The target is a DUF7689 domain-containing protein from Burkholderia: MTFSDDEHRAVKGLFPSLADDTFKITSPRTHDYNCIAWAAGDQGNWWWPDGMNYWPDGLPLDDSIDNFVKAFEGLGYERCDSSGLEDGYEKVVIYAESSRTKHMARQLDDGCWTSKLGNLYDIRHGQPTDVDGQHYGKSQVFLRRPKANGA

The starting design is a 68-residue minibinder: QNEIIKVELEIVNGDEAQIAAKFEGQDEPVVLTVKKDELIRFEEGIDFEKVKNDEDLRARLFEFLISV

The site on the target combines a hydrophobic patch around Leu14 and Leu120, polar loop residues including Arg29, His31, Asn119 and His135, and a pair of tryptophans, Trp46 and Trp48. The binder meets it with two strands, two helices and both chain ends. All structures and outcomes here are computational predictions, with no experimental measurements behind them. Every substitution is made in the binder, and each trial starts from the best design so far, the baseline.

## Trial 1: Gln1 and Val68

Arginine goes in place of Gln1, and alanine in place of Val68. At one end of the chain, Gln1 hydrogen-bonds to the target's His135 and the backbone of Gly13 and Leu14, and rests against Leu14 and Pro16. At the other, Val68 touches target Trp48.

Predicted outcome: little change in affinity, so the baseline stays. Ala68 still reaches Trp48, while Arg1 only grazes target Gln134. The contacts don't explain why losing those hydrogen bonds costs so little.

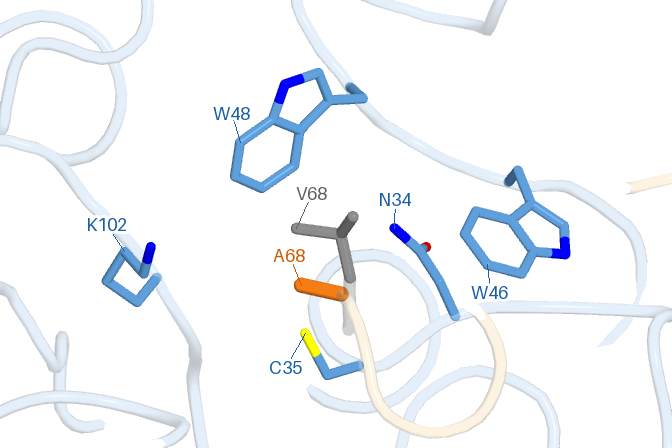
Alanine (orange) in place of Val68 (gray), with target residues including Trp46 and Trp48 in blue. Throughout, dashed lines are the polar contacts of just the one model drawn; a bond that most other predictions lack is treated as absent in the text.

## Trial 2: Asn2 and Leu32

Histidine goes in place of Asn2, a loop residue brushing target Gln134, and methionine in place of Leu32, which sits against target Leu120 from strand 3.

Against the baseline, this variant loses heavily on predicted affinity. It has no reliable bound arrangement to inspect. Flexible methionine may fit the patch less well than leucine, but either substitution could be responsible.

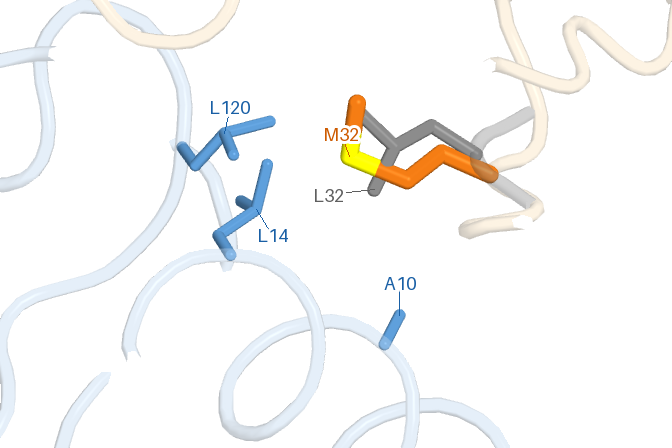
Methionine in place of Leu32, with target Ala10, Leu14 and Leu120.

## Trial 3: Ile4 and Gln26

Two loop positions change: threonine in place of Ile4, which grazes target Gln134, and tryptophan in place of Gln26, which lightly touches target Gly13 and Pro16.

The pair is predicted to impair binding severely. Trp26 lies against Gly13, Thr4 hydrogen-bonds to Gln134, and binder Glu63 bonds to target His135. However, binder Gln1 lets go of the target's Leu14 backbone and Pro16. Trial 1 tolerates losing those, so the contacts leave this drop unexplained.

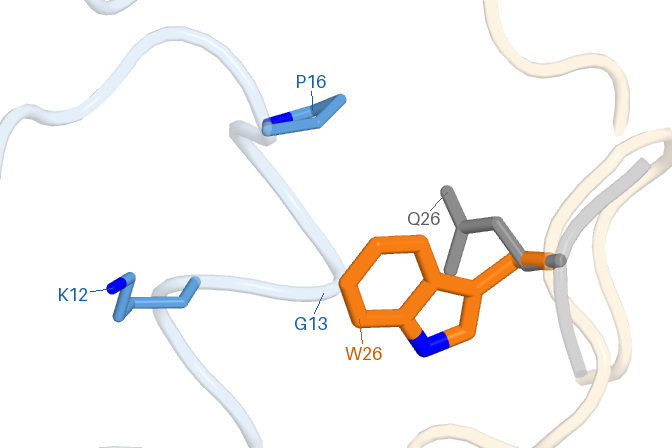
Tryptophan in place of Gln26, with target Lys12, Gly13 and Pro16.

## Trial 4: Glu38

Aspartate goes in place of Glu38 in helix 1. The glutamate forms a salt bridge with target Arg29 and both hydrogen-bonds to and leans on target His31.

Predicted outcome: a gain of affinity, making this the new baseline. Asp38 keeps the salt bridge and hydrogen bond, though its packing against His31 lapses, as does binder Ile66's against target Leu120. A side chain one methylene shorter plausibly makes the same polar contacts while giving up less conformational freedom.

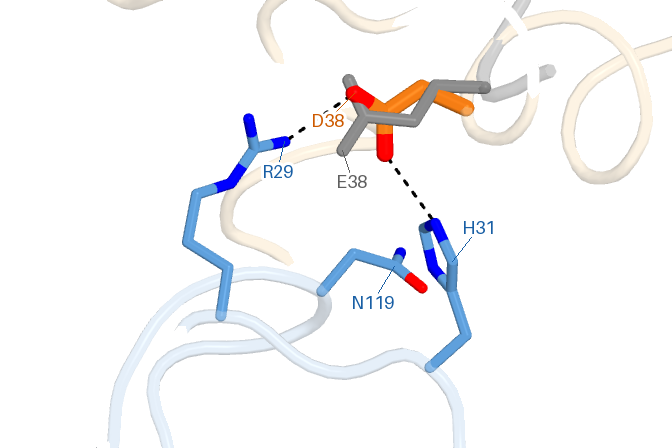
Aspartate in place of Glu38, with target Arg29, His31 and Asn119.

## Trial 5: Arg41 and Phe64

Histidine goes in place of Arg41 in helix 1, and tyrosine in place of Phe64 in helix 3. Arg41 touches the target's His31 and Trp46 and hydrogen-bonds to its Asn119. Phe64 rests on Asn119 and bonds to it through the binder backbone.

Against the baseline, the variant roughly ties on predicted affinity and is set aside. His41 retains only the His31 contact, while Tyr64 adds a hydrogen bond to Asn119. The gain and losses may cancel.

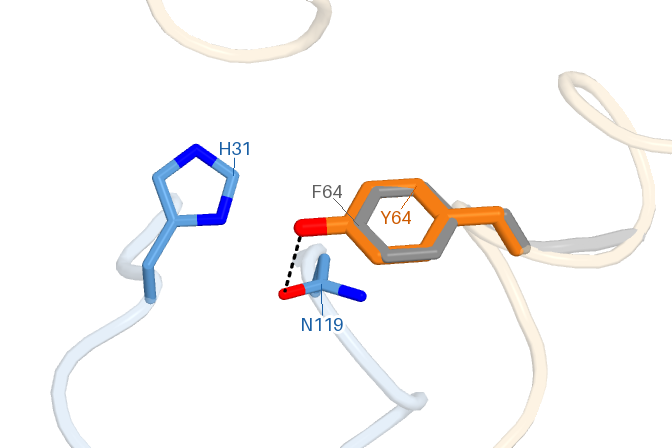
Tyrosine in place of Phe64, with target His31 and Asn119.

## Trial 6: Ile66

Valine goes in place of Ile66 in helix 3, which nestles against target Leu14 and His135 and makes a backbone hydrogen bond to target Tyr136.

This is expected to make little difference to binding, and isoleucine stays. Val66 trades Leu14 for target Phe15 and keeps the rest, while binder Glu63 gains a hydrogen bond to His135. A smaller branched hydrophobe apparently serves about as well.

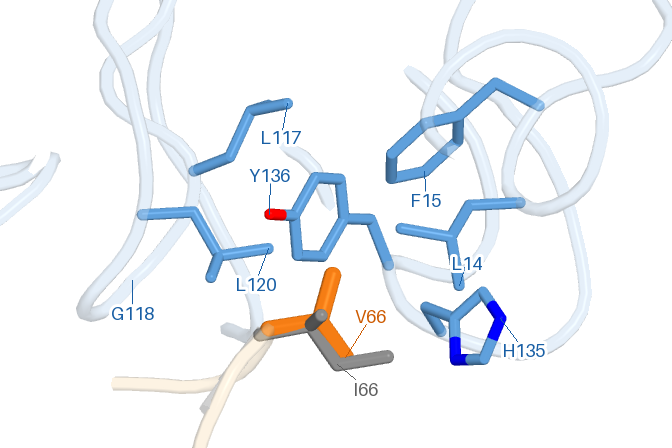
Valine in place of Ile66, with target Leu14, Phe15, His135 and Tyr136.

## Trial 7: Val30

Threonine goes in place of Val30, on strand 3 against the target's helical Ala10, Gly13 and Leu14.

Predicted outcome: essentially unchanged affinity, so valine stays. Thr30 touches the same residues, probably because threonine closely matches valine's shape despite its hydroxyl.

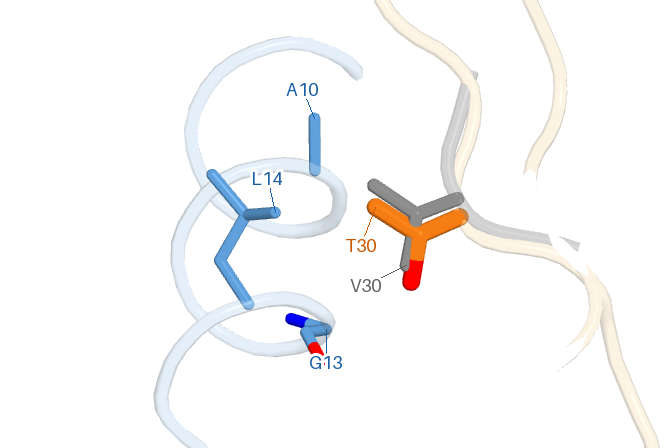
Threonine in place of Val30, with target Ala10, Gly13 and Leu14.

## Trial 8: Lys6 and Val68

Arginine goes in place of Lys6, a strand 1 residue with no lasting target contact, and asparagine in place of Val68, which touches target Trp48.

Against the baseline, the variant wins on predicted affinity, and both substitutions carry forward. Asn68 lies against target Trp46 and Trp48, and its backbone hydrogen-bonds to target Asn34 and the Cys35 backbone. Binder Ile66 also regains target Leu120. Arg6 makes no persistent contact, so a better-seated tail is the likely explanation, though neither substitution is tested alone.

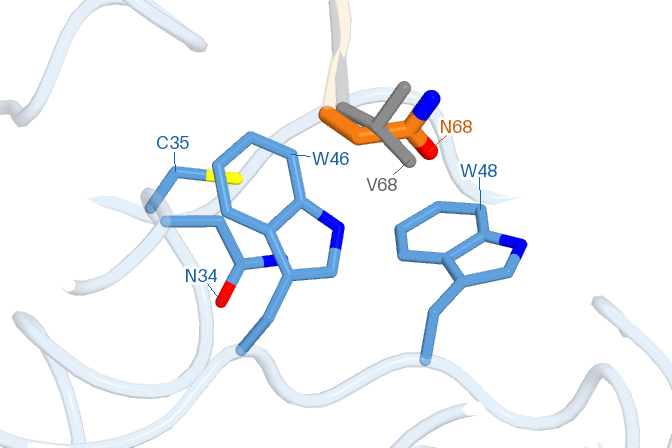
Asparagine in place of Val68, with target Asn34, Cys35, Trp46 and Trp48.

## Trial 9: Lys35

Tyrosine goes in place of Lys35, a strand 3 residue that only brushes target Arg29.

This is predicted to impair binding severely, and no dependable complex emerges. The ring may be hard to accommodate near Arg29, or the lysine's charge may matter, but its faint contact doesn't explain the effect.

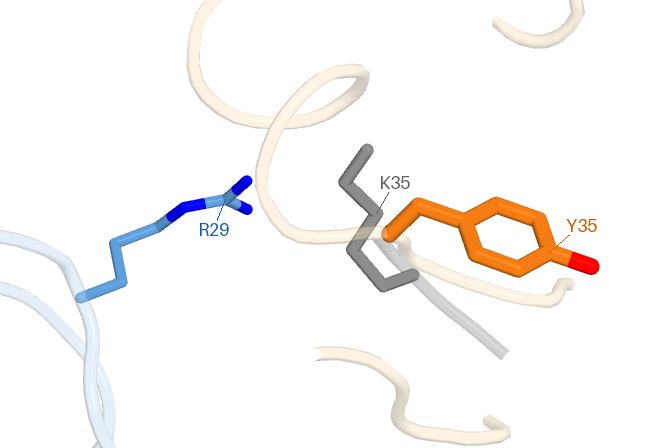
Tyrosine in place of Lys35, with target Arg29.

## Trial 10: Asp38 and Glu63

Tryptophan goes in place of Asp38, the polar partner of target Arg29 and His31, and leucine in place of Glu63, which grazes target His135 from helix 3.

Predicted outcome: a large loss of affinity. Trp38 lies against Arg29 and His31 without the salt bridge or hydrogen bond, Leu63 has no lasting contact, and binder Arg41 loses its bond to target Asn119. Removing the carboxylate beside Arg29 is the likeliest cause, although Leu63 may contribute.

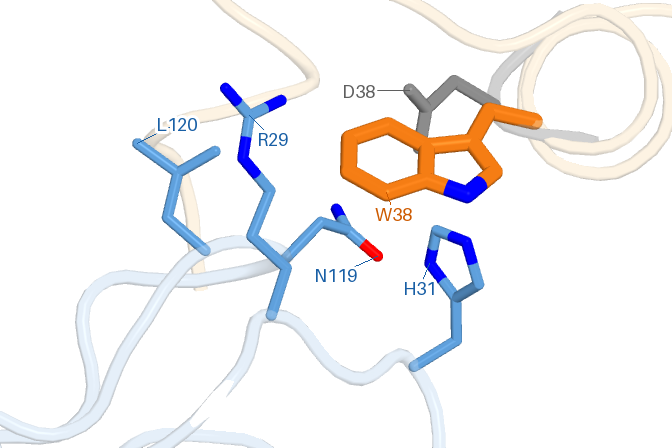
Tryptophan in place of Asp38, with target Arg29, His31 and Asn119.

## Trial 11: Gln18 and Phe23

On strand 2, histidine goes in place of Gln18, which has no consistent target contact, and tyrosine in place of Phe23, which rests on target His135.

The pair is predicted to improve binding, and both join the baseline. Tyr23 keeps the ring contact and adds a hydrogen bond to His135, while His18 finds no steady partner. The added hydroxyl probably accounts for the gain, but this trial doesn't isolate it.

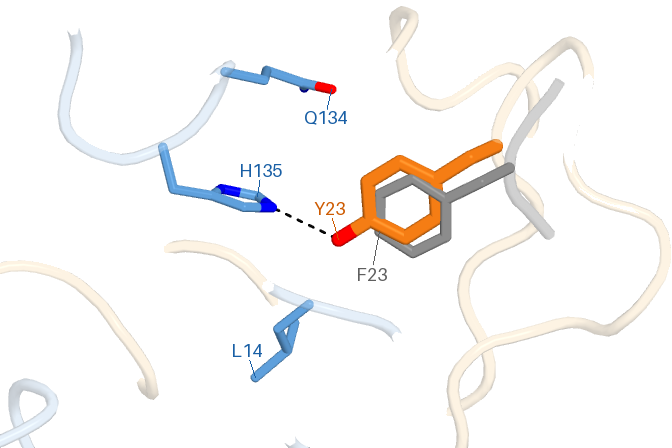
Tyrosine in place of Phe23, with target Leu14, Gln134 and His135.

## Trial 12: Phe64 and Ile66

Tyrosine goes in place of Phe64, which contacts target Asn119, and aspartate in place of Ile66, which sits among target Leu14, Leu120 and His135.

Against the baseline, the variant loses badly on predicted affinity and cannot be placed on the target with confidence. Since Tyr64 is tolerated in trial 5, suspicion falls on Asp66: burying a charge against leucines is costly.

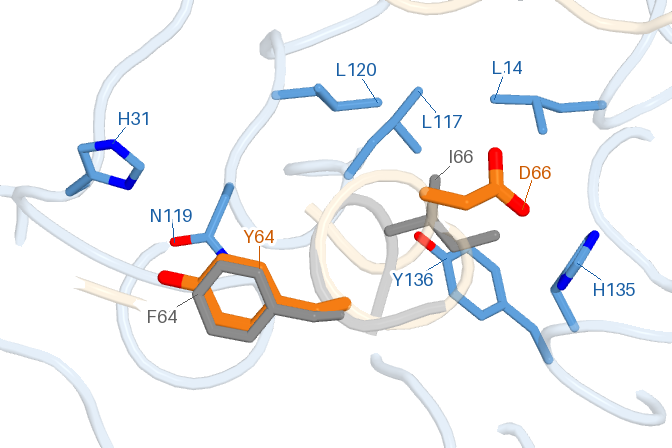
Aspartate in place of Ile66 and tyrosine in place of Phe64, overlaid on the earlier pose, with target Leu14, Asn119, Leu120 and His135.

## Trial 13: Lys35

Tyrosine again goes in place of Lys35, now in a binder carrying His18 and Tyr23. The lysine still just skims target Arg29.

The substitution is again expected to impair binding severely, leaving the bound arrangement uncertain. The sensitivity holds in both backgrounds, though the contacts still don't account for it.

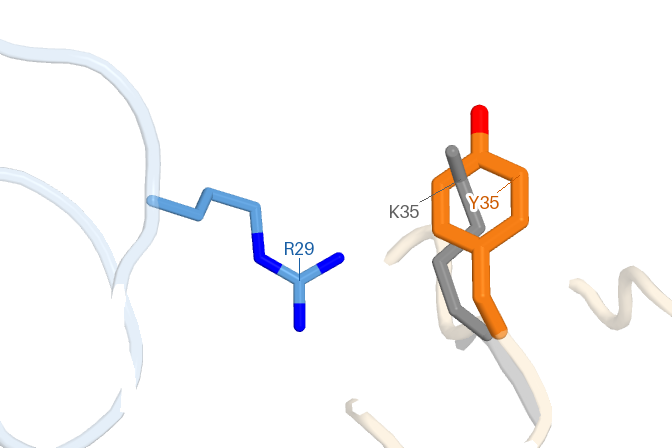
Tyrosine in place of Lys35, overlaid on the earlier pose, with target Arg29.

## Trial 14: Gln26 and Leu32

Glutamate goes in place of Gln26, which in this baseline hydrogen-bonds to the target's Gly13 backbone, and threonine in place of Leu32, the partner of target Leu120.

Predicted outcome: a large loss of affinity. The binder shifts, with Thr32 still on Leu120 and Glu26 touching Gly13 without the bond. Binder Gln1 loses its hold on target Gly13, Leu14 and Pro16, while binder Asn2 picks up Gly13, Pro16 and Gln134. Glutamate cannot donate a hydrogen bond to a backbone carbonyl, and threonine offers less hydrophobic surface, so either could be at fault.

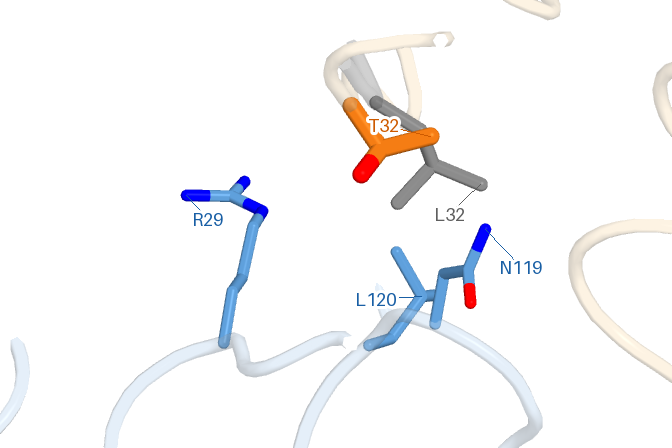
Threonine in place of Leu32, with the old binder overlaid on the new pose, beside target Arg29, Asn119 and Leu120.

## Trial 15: Val30 and Leu32

Isoleucine goes in place of Val30, which touches target Ala10, Gly13 and Leu14, and phenylalanine in place of Leu32, which touches target Leu120.

Against the baseline, the variant loses on predicted affinity. Ile30 keeps the same partners, and Phe32 adds target Ala10, Val11 and Leu14. More contact need not mean a better fit: one or both larger side chains may crowd the target helix.

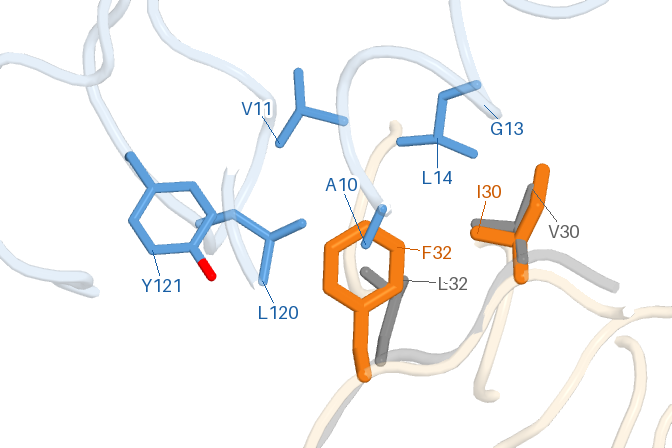
Phenylalanine in place of Leu32 and isoleucine in place of Val30, with target Ala10, Val11, Leu14 and Leu120.

## Trial 16: Val12 and Glu63

Lysine goes in place of Val12, on strand 1 without a regular target partner, and aspartate in place of Glu63, which now hydrogen-bonds to target His135.

The pair is expected to make little difference to binding and is not kept. Neither new residue holds a target contact, suggesting that the Glu63 bond contributes little.

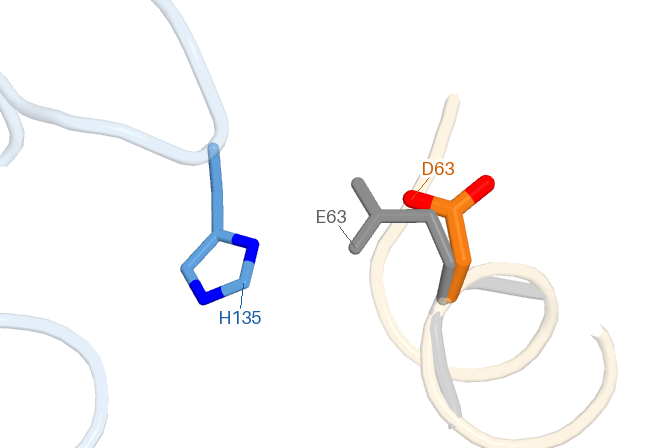
Aspartate in place of Glu63, with target His135.

## The resulting design

The best design overall comes from trial 11: QNEIIRVELEIVNGDEAHIAAKYEGQDEPVVLTVKKDDLIRFEEGIDFEKVKNDEDLRARLFEFLISN

It carries Arg6, His18, Tyr23, Asp38 and Asn68, has a confidently modelled interface, and is predicted to bind far better than the start.

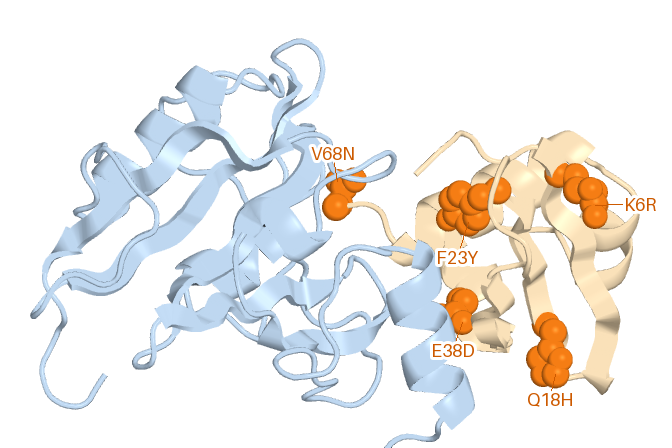
The whole final complex, with the target pale blue, the binder pale orange and the side chains that differ from the start as orange spheres.

Over the target's Leu14 and Leu120 patch, the predictions favor moderately sized, branched binder side chains: valine or threonine at 30, leucine at 32, and isoleucine or valine at 66. Binder Phe62 and Leu65 also cover the patch, and the backbone at 64 and 65 bonds to target Asn119.

Around that core, they favor a short acid at binder position 38 for target Arg29 and His31. From paired substitutions, they also point to tyrosine at 23 for target His135 and asparagine at 68 beside the target's tryptophans.

They argue against tyrosine at 35 and, less directly, against a charge at 66, a bulky aromatic at 38, or extra bulk across 30 and 32. Binder Gln26 and Leu32 are best left alone, since every variant changing either is predicted to bind more weakly, although neither is changed in isolation.